Client: The target is an SH3b domain-containing protein from Actinoplanes: MAAAVFVVPDAALAAGNNSISGTTNTNGTARQGALRHKTDTSAIKVNLQNNISDGLCLEFRNASTGATIGKEVCWYRGETGAHIIANSAGKQDFYIVFWPEDYTTGNRDRDFSGIAYY

The starting nanobody, numbered sequentially like the target, is: QVQLQESGGGLVQAGGSLRLSCAASRSLSGYDELNWYRQPPGMQRELVATIARGGTTNYADSVKGRFTISRDRARNTVYLQMNSLKPEDTGVYYCNAFKSWVIWGIDENYWGQGTQVTVSS

Predicted structure:
């Protein structure tokens, strides 16, 4: 049997799936999402559910210190689907910070939605 | 963490041209400024050129009209085109990516290792 089948700490078992949404800034600067709480040491994954013409980049950052949790991920124009942010990350409060991958394409579709597993 | 690597330096005669490249290991879209600095022999590192997130460029007075900063988003690369080079332009040139996080009061700077430019008279 695989270690916890890797499934046990899988995003499916993270402290529930968590809706994320937002609108990127027209000038390309980052925005900060809502304060969120990671209550276990499971992986962090984001599944982007709609494509965005300007693309989307995001990071998870510790709410108190601003330290990066895991890695930056980006979806380019037309992309959706899952990216793994971290294979494991400790209990902490955090913000998701996000910005358009390419804000020079006319800023027509800047609203994103998805599911974060953490 | 983004990793930056400069290239294109070398020895050139006064009046000549060089094009420096700075390749990034990932997208540079998240940075507020992309910069070129230089460090002349025995002197402090000084800002040479900036390209801001919105595309606005800024230059040190000593290089205005001779140097051009640009970027290629698809290649995650920043360039410095240096024309009409002078012996005073001699130094190590560094690529820098900068972003500021107001909420945490943090400035983040990422530096390449530098590329040597030597302009002979």
């Amino acid at each position: 049997m695989a270690a916890a089948v890797f499934v046990v700490p899988d995003a499916a078992l993270a402290a529930g799936n968590n809706s994320i949404s937002g609108t990127t800034n027209t000038n390309g600067t980052a925005r900060q999402g809502a304060l969120r709480h990671k209550t276990d040491t499971s992986a962090i994954k984001v599944n982007l559910q709609n494509n965005i013409s300007d693309g989307l980049c995001l990071e998870f950052r510790n709410a108190s210190t601003g330290a990066t949790i895991g890695k930056e991920v980006c979806w380019y124009r037309g992309e959706t689907g899952a990216h793994i942010i971290a294979n494991s990350a400790g209990k902490q409060d955090f913000y998701i910070v996000f910005w358009p991958e390419d804000y020079t394409t006319g800023n027509r579709d800047r609203d994103f939605s998805g599911i974060a597993y953490y | 963490q983004v990793q930056l690597q400069e290239s294109g330096g070398g020895l050139v005669q006064a009046g000549g041209s060089l094009r420096l490249s700075c390749a990034a290991s990932r997208s540079l879209s998240g940075y507020d400024e992309l910069n070129w600095y230089r460090q002349p022999p025995g002197m402090q590192r000084e800002l040479v050129a900036t390209i801001a997130r919105g595309g606005t460029t800024n230059y040190a007075d000593s290089v205005k009209g001779r140097f051009t900063i640009s970027r290629d988003r698809a290649r995650n690369t920043v360039y410095l085109q240096m024309n009409s080079l002078k012996p005073e332009d001699t130094g190590v040139y560094y690529c820098n990516a900068f972003k500021s996080w107001v909420i945490w009061g943090i400035d983040e700077n990422y530096w390449g290792q530098g590329t040597q430019v030597t302009v002979s008279s």

Consultant: All structures and outcomes here are computed predictions, with no experimental confirmation.

Client: Assess whether S to L at position 29, with W to E at position 104, damages the nanobody's binding.

Consultant: It does; predicted binding suffers badly. The parent's S29 hydrogen-bonds to target W99, while its W104, in CDR3, lies against target R61, A63, T65 and G66. Glutamate probably cannot replace that broad ring, but the variant has no reliable pose to inspect.

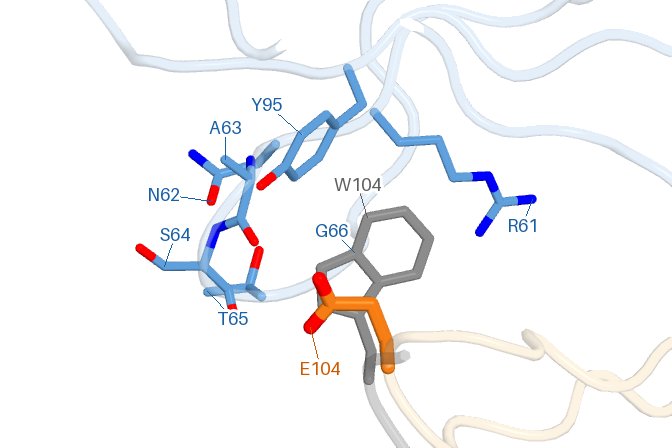
W to E at position 104, overlaid on the parent's pose, with the old side chain gray, the new orange and target residues, including R61 through G66, blue. These views use one predicted model apiece and draw its polar contacts as dashes; the text counts only contacts that most of the models share.

Client: Does S to R at position 29, with R to Y at position 53, improve binding?

Consultant: No, a large predicted regression. The parent's R53, in CDR2, hydrogen-bonds to the target's G28 backbone and rests against its T29 and Y103. The variant cannot be placed confidently, and either swap could be responsible.

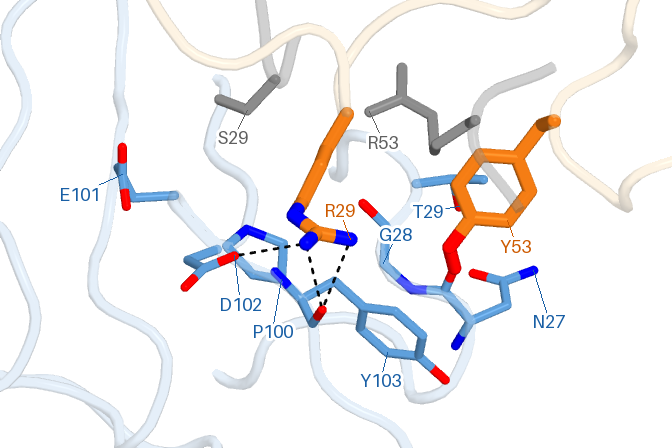
R to Y at position 53 and S to R at position 29, near target G28, E101 and Y103.

Client: What verdict would you give S to Y at position 27, with R to W at position 53?

Consultant: Unfavourable; modelled binding goes down. In CDR1, tyrosine settles against target C74 and Y76, which serine only grazes. Tryptophan keeps target G28 and Y103 but loses T29 and the backbone hydrogen bond to Y103, which may outweigh the added packing.

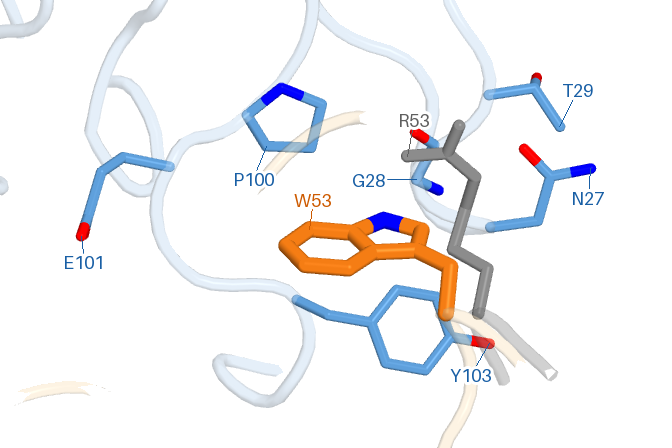
R to W at position 53, near target G28, T29 and Y103.

Client: Assess whether R to F at position 53, with K to R at position 99, damages binding.

Consultant: It doesn't; predicted binding is stable, and the parent stays. Phenylalanine loses arginine's hydrogen bonds but covers the same patch plus target N27. In CDR3, the new arginine retains lysine's salt bridge to target E59 and also meets target W99. Gains and losses may cancel.

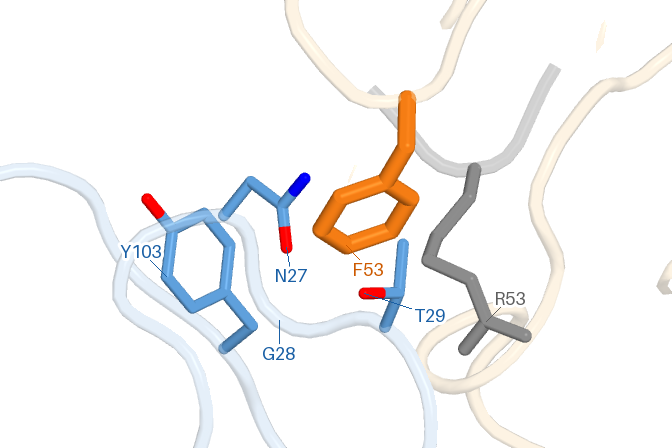
R to F at position 53, near target N27, G28, T29 and Y103.

Client: Is S to T at position 27, with I to D at position 106, an improvement?

Consultant: No, a steep computed regression, with no dependable pose. The parent's S27 makes little contact, while its I106, in CDR3, leans on target G66. A charge may be costly in that packing role, though the swaps are not separated.

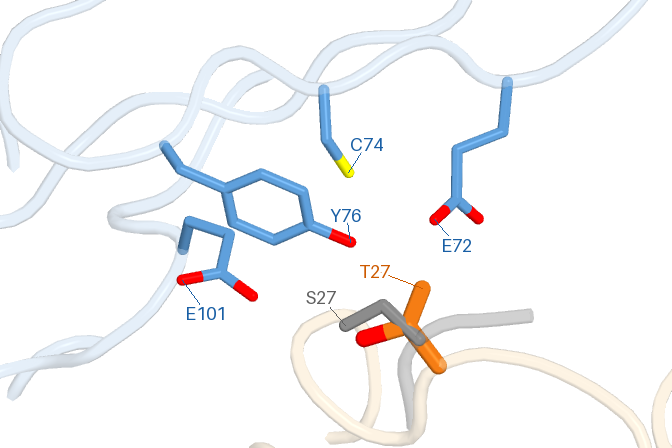
S to T at position 27, near target E72, C74, Y76 and E101.

Client: What is your verdict on I to T at position 103, with W to F at position 104?

Consultant: Unfavourable; expected binding drops sharply, and the pose is uncertain. The parent's I103 only brushes target Q32 and Y95, but its W104 both packs and hydrogen-bonds to the target backbone at N62 and A63. Phenylalanine is smaller and lacks a ring NH, so aromatic character alone may be insufficient.

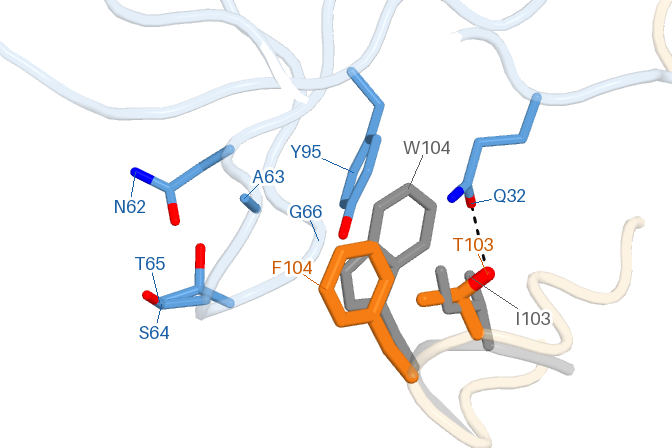
W to F at position 104 and I to T at position 103, near target Q32, N62, A63 and Y95.

Client: Assess whether G to H at position 30, with F to Y at position 98, damages binding.

Consultant: It doesn't; modelled binding holds steady, and neither swap is kept. Histidine packs and hydrogen-bonds with target W99, which glycine scarcely reaches, but binder S29 loses its own bond there, suggesting an even trade. Neither residue at binder position 98 makes lasting contact.

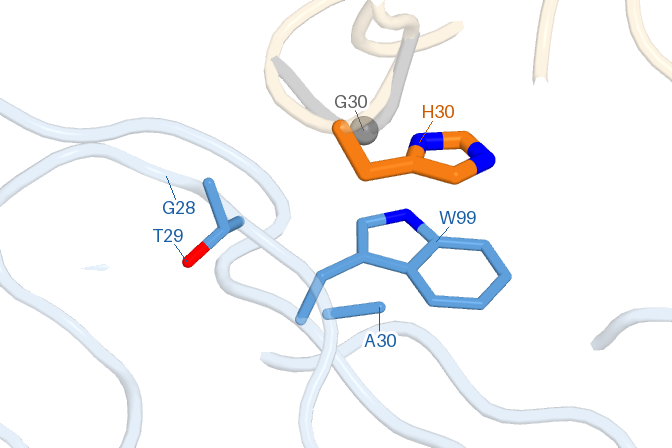
G to H at position 30, near target W99, with the parent overlaid on the new pose.

Client: Does S to I at position 27, with G to N at position 30, improve binding?

Consultant: No, a predicted regression. Isoleucine and asparagine turn glancing contacts into packing on target E101 and W99, respectively. However, binder S29 loses its hold on both, so the newcomers may displace a more useful neighbour.

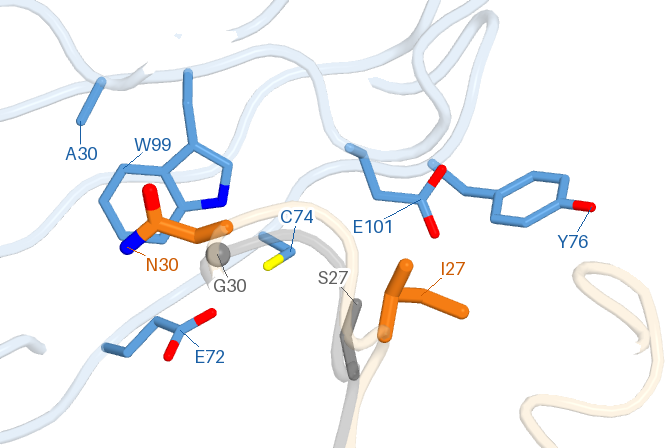
S to I at position 27 and G to N at position 30, near target W99 and E101.

Client: How would you judge G to I at position 30, with W to L at position 101?

Consultant: Unfavourable; computed binding falls steeply, leaving no trustworthy pose. The parent's W101, in CDR3, spans target A30, R61 and V97. Leucine may be too small for that surface, and isoleucine may crowd the site glycine occupies.

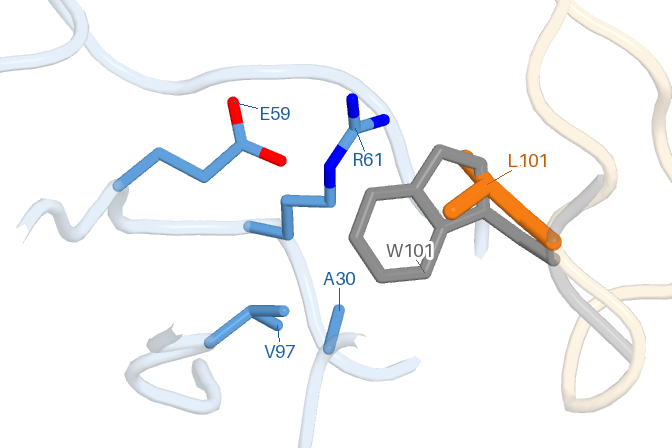
W to L at position 101, near target A30, R61 and V97.

Client: Assess whether R to N at position 53, with G to W at position 54, damages binding.

Consultant: It does; predicted binding suffers. Asparagine bonds to the target backbone at N27 instead of G28 and gives up arginine's packing. Tryptophan, like glycine, hardly reaches the target, so its bulk probably offers little compensation.

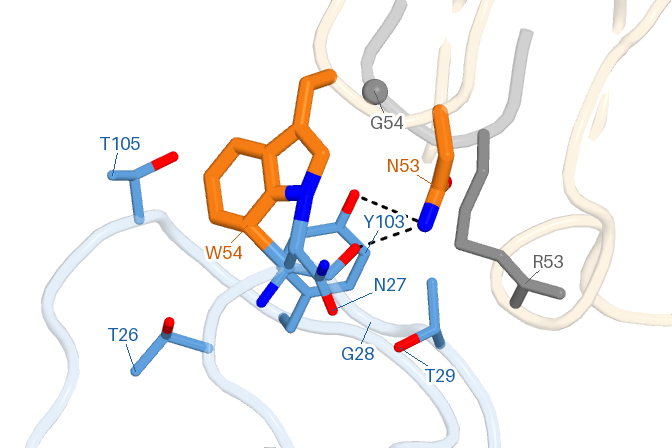
R to N at position 53 and G to W at position 54, near target N27, G28 and Y103.

Client: Is G to L at position 30, with E to T at position 108, an improvement?

Consultant: No, a large modelled regression, without a credible pose. The parent's E108, in CDR3, forms a salt bridge with target R61, which neutral threonine cannot do. That loss is a plausible cause, as is fitting leucine beside target W99.

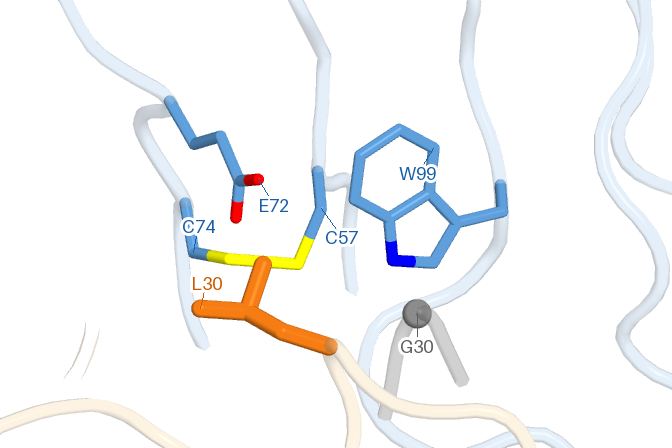
G to L at position 30, near target E72 and W99.

Client: What verdict would you give G to Y at position 30, with G to D at position 54?

Consultant: Unfavourable; expected binding goes far down. Tyrosine gains packing on target W99 and a hydrogen bond to target R61, while aspartate finds no stable partner. The pose shifts and binder S29 and R53 lose hydrogen bonds, suggesting that local gains cost the wider fit.

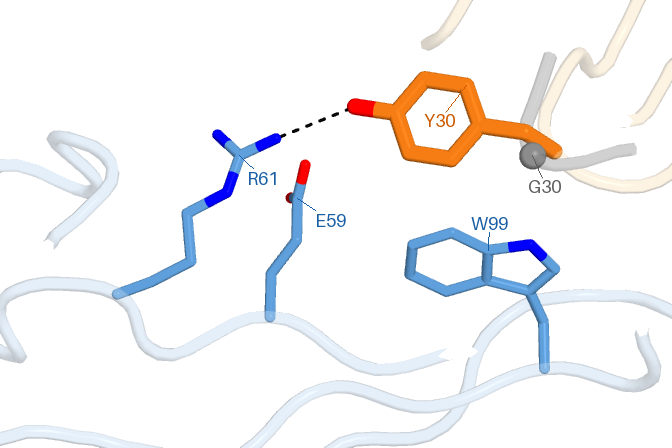
G to Y at position 30, near target E59, R61 and W99.

Client: Assess whether G to K at position 30, with I to L at position 106, damages binding.

Consultant: It doesn't; predicted binding improves, and this variant becomes the parent. Unlike glycine, lysine lies along target W99 and forms salt bridges with target E59 and E72, despite the positive R61 nearby. Leucine touches target G66 more lightly than isoleucine does. The salt bridges are the likelier benefit, though neither swap is isolated.

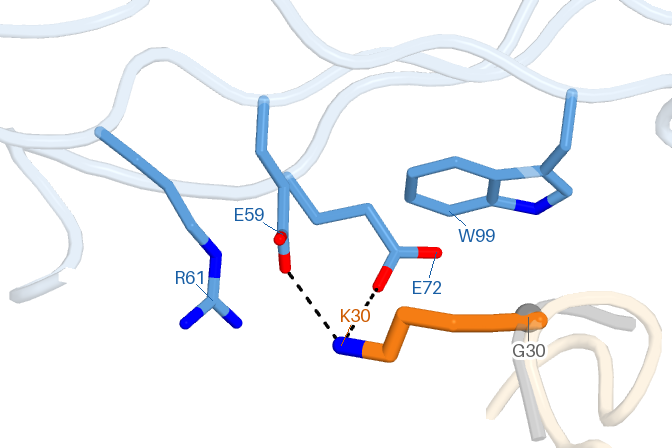
G to K at position 30, near target E59, R61, E72 and W99.

Client: Does R to K at position 26, with I to D at position 103, improve binding?

Consultant: No, a large computed regression from the new parent. Lysine keeps arginine's salt bridge to target E72, and aspartate skims target Q32 as isoleucine does. These contacts do not explain the drop.

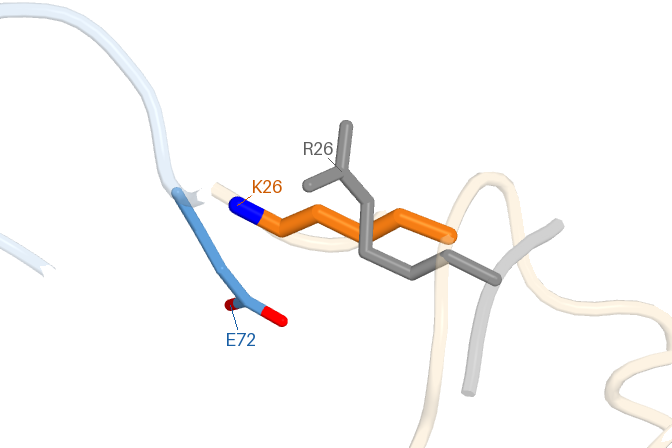
R to K at position 26, near target E72.

Client: What is your verdict on K to V at position 99, with I to L at position 103?

Consultant: Favourable; modelled binding goes up, and both swaps join the parent. The outgoing lysine only grazes target A30, so little contact is lost when valine makes none. Leucine adds packing against target Y95, and binder W104 regains a hydrogen bond to the target's N62 backbone. Together they may seat CDR3 better.

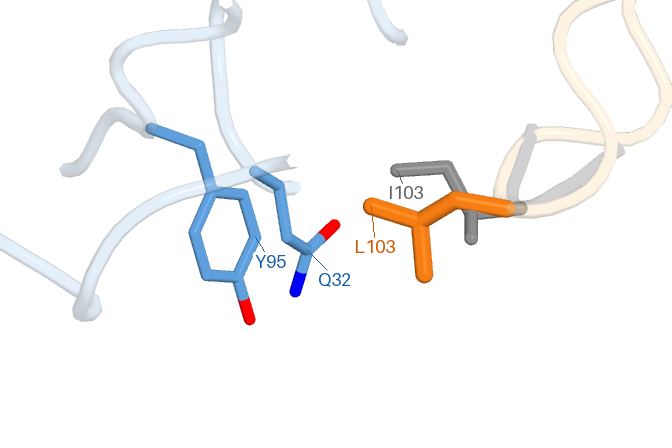
I to L at position 103, near target Q32 and Y95.

Client: Assess whether K to N at position 30, with E to Y at position 108, damages binding.

Consultant: It does; predicted binding suffers severely, and no convincing pose emerges. Neutral replacements cannot maintain the parent's salt bridges from K30 to target E59 and E72, or from E108 to target R61, which probably explains the loss.

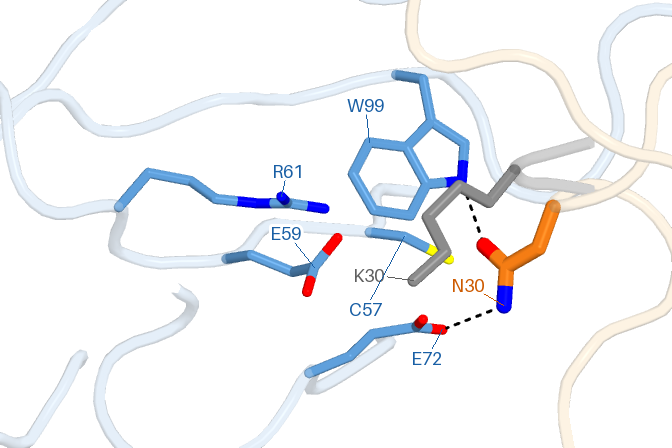
K to N at position 30, near target E59, E72 and W99.

Client: Which design is best overall?

Consultant: The one combining G to K at position 30, K to V at position 99, and I to L at positions 103 and 106. It is predicted to bind far better than the start: QVQLQESGGGLVQAGGSLRLSCAASRSLSKYDELNWYRQPPGMQRELVATIARGGTTNYADSVKGRFTISRDRARNTVYLQMNSLKPEDTGVYYCNAFVSWVLWGLDENYWGQGTQVTVSS

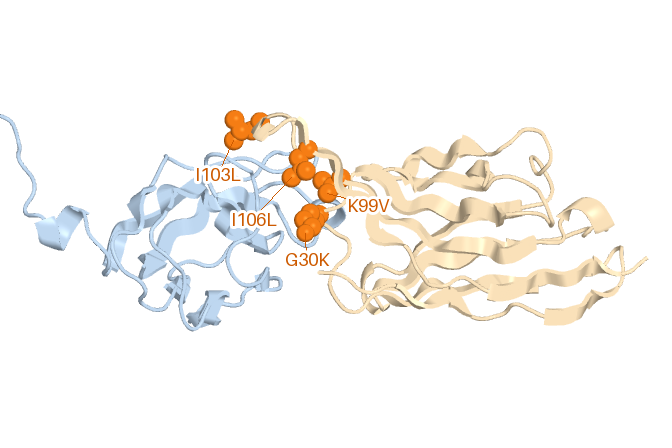
The final complex, with the target pale blue, the binder pale orange and the changed side chains as orange spheres.

Client: What does this target want from a binder?

Consultant: The predictions favour tryptophans at binder positions 101 and 104, covering the surface around target R61 and V97, with leucines at 103 and 106 against target Y95 and G66. They also favour complementary charges: binder K30 reaching target E59 and E72, and binder E108 facing target R61. Small, polar S29 on the binder suits target W99, while binder position 53 seems to need packing across target G28, T29 and Y103, as arginine or perhaps phenylalanine provides.

Because the swaps come in pairs, each preference is an inference. Still, the predictions argue against shrinking either tryptophan, neutralising those salt bridges, placing acids at binder positions 103, 104 or 106, or putting a bulky hydrophobic side chain at binder position 30.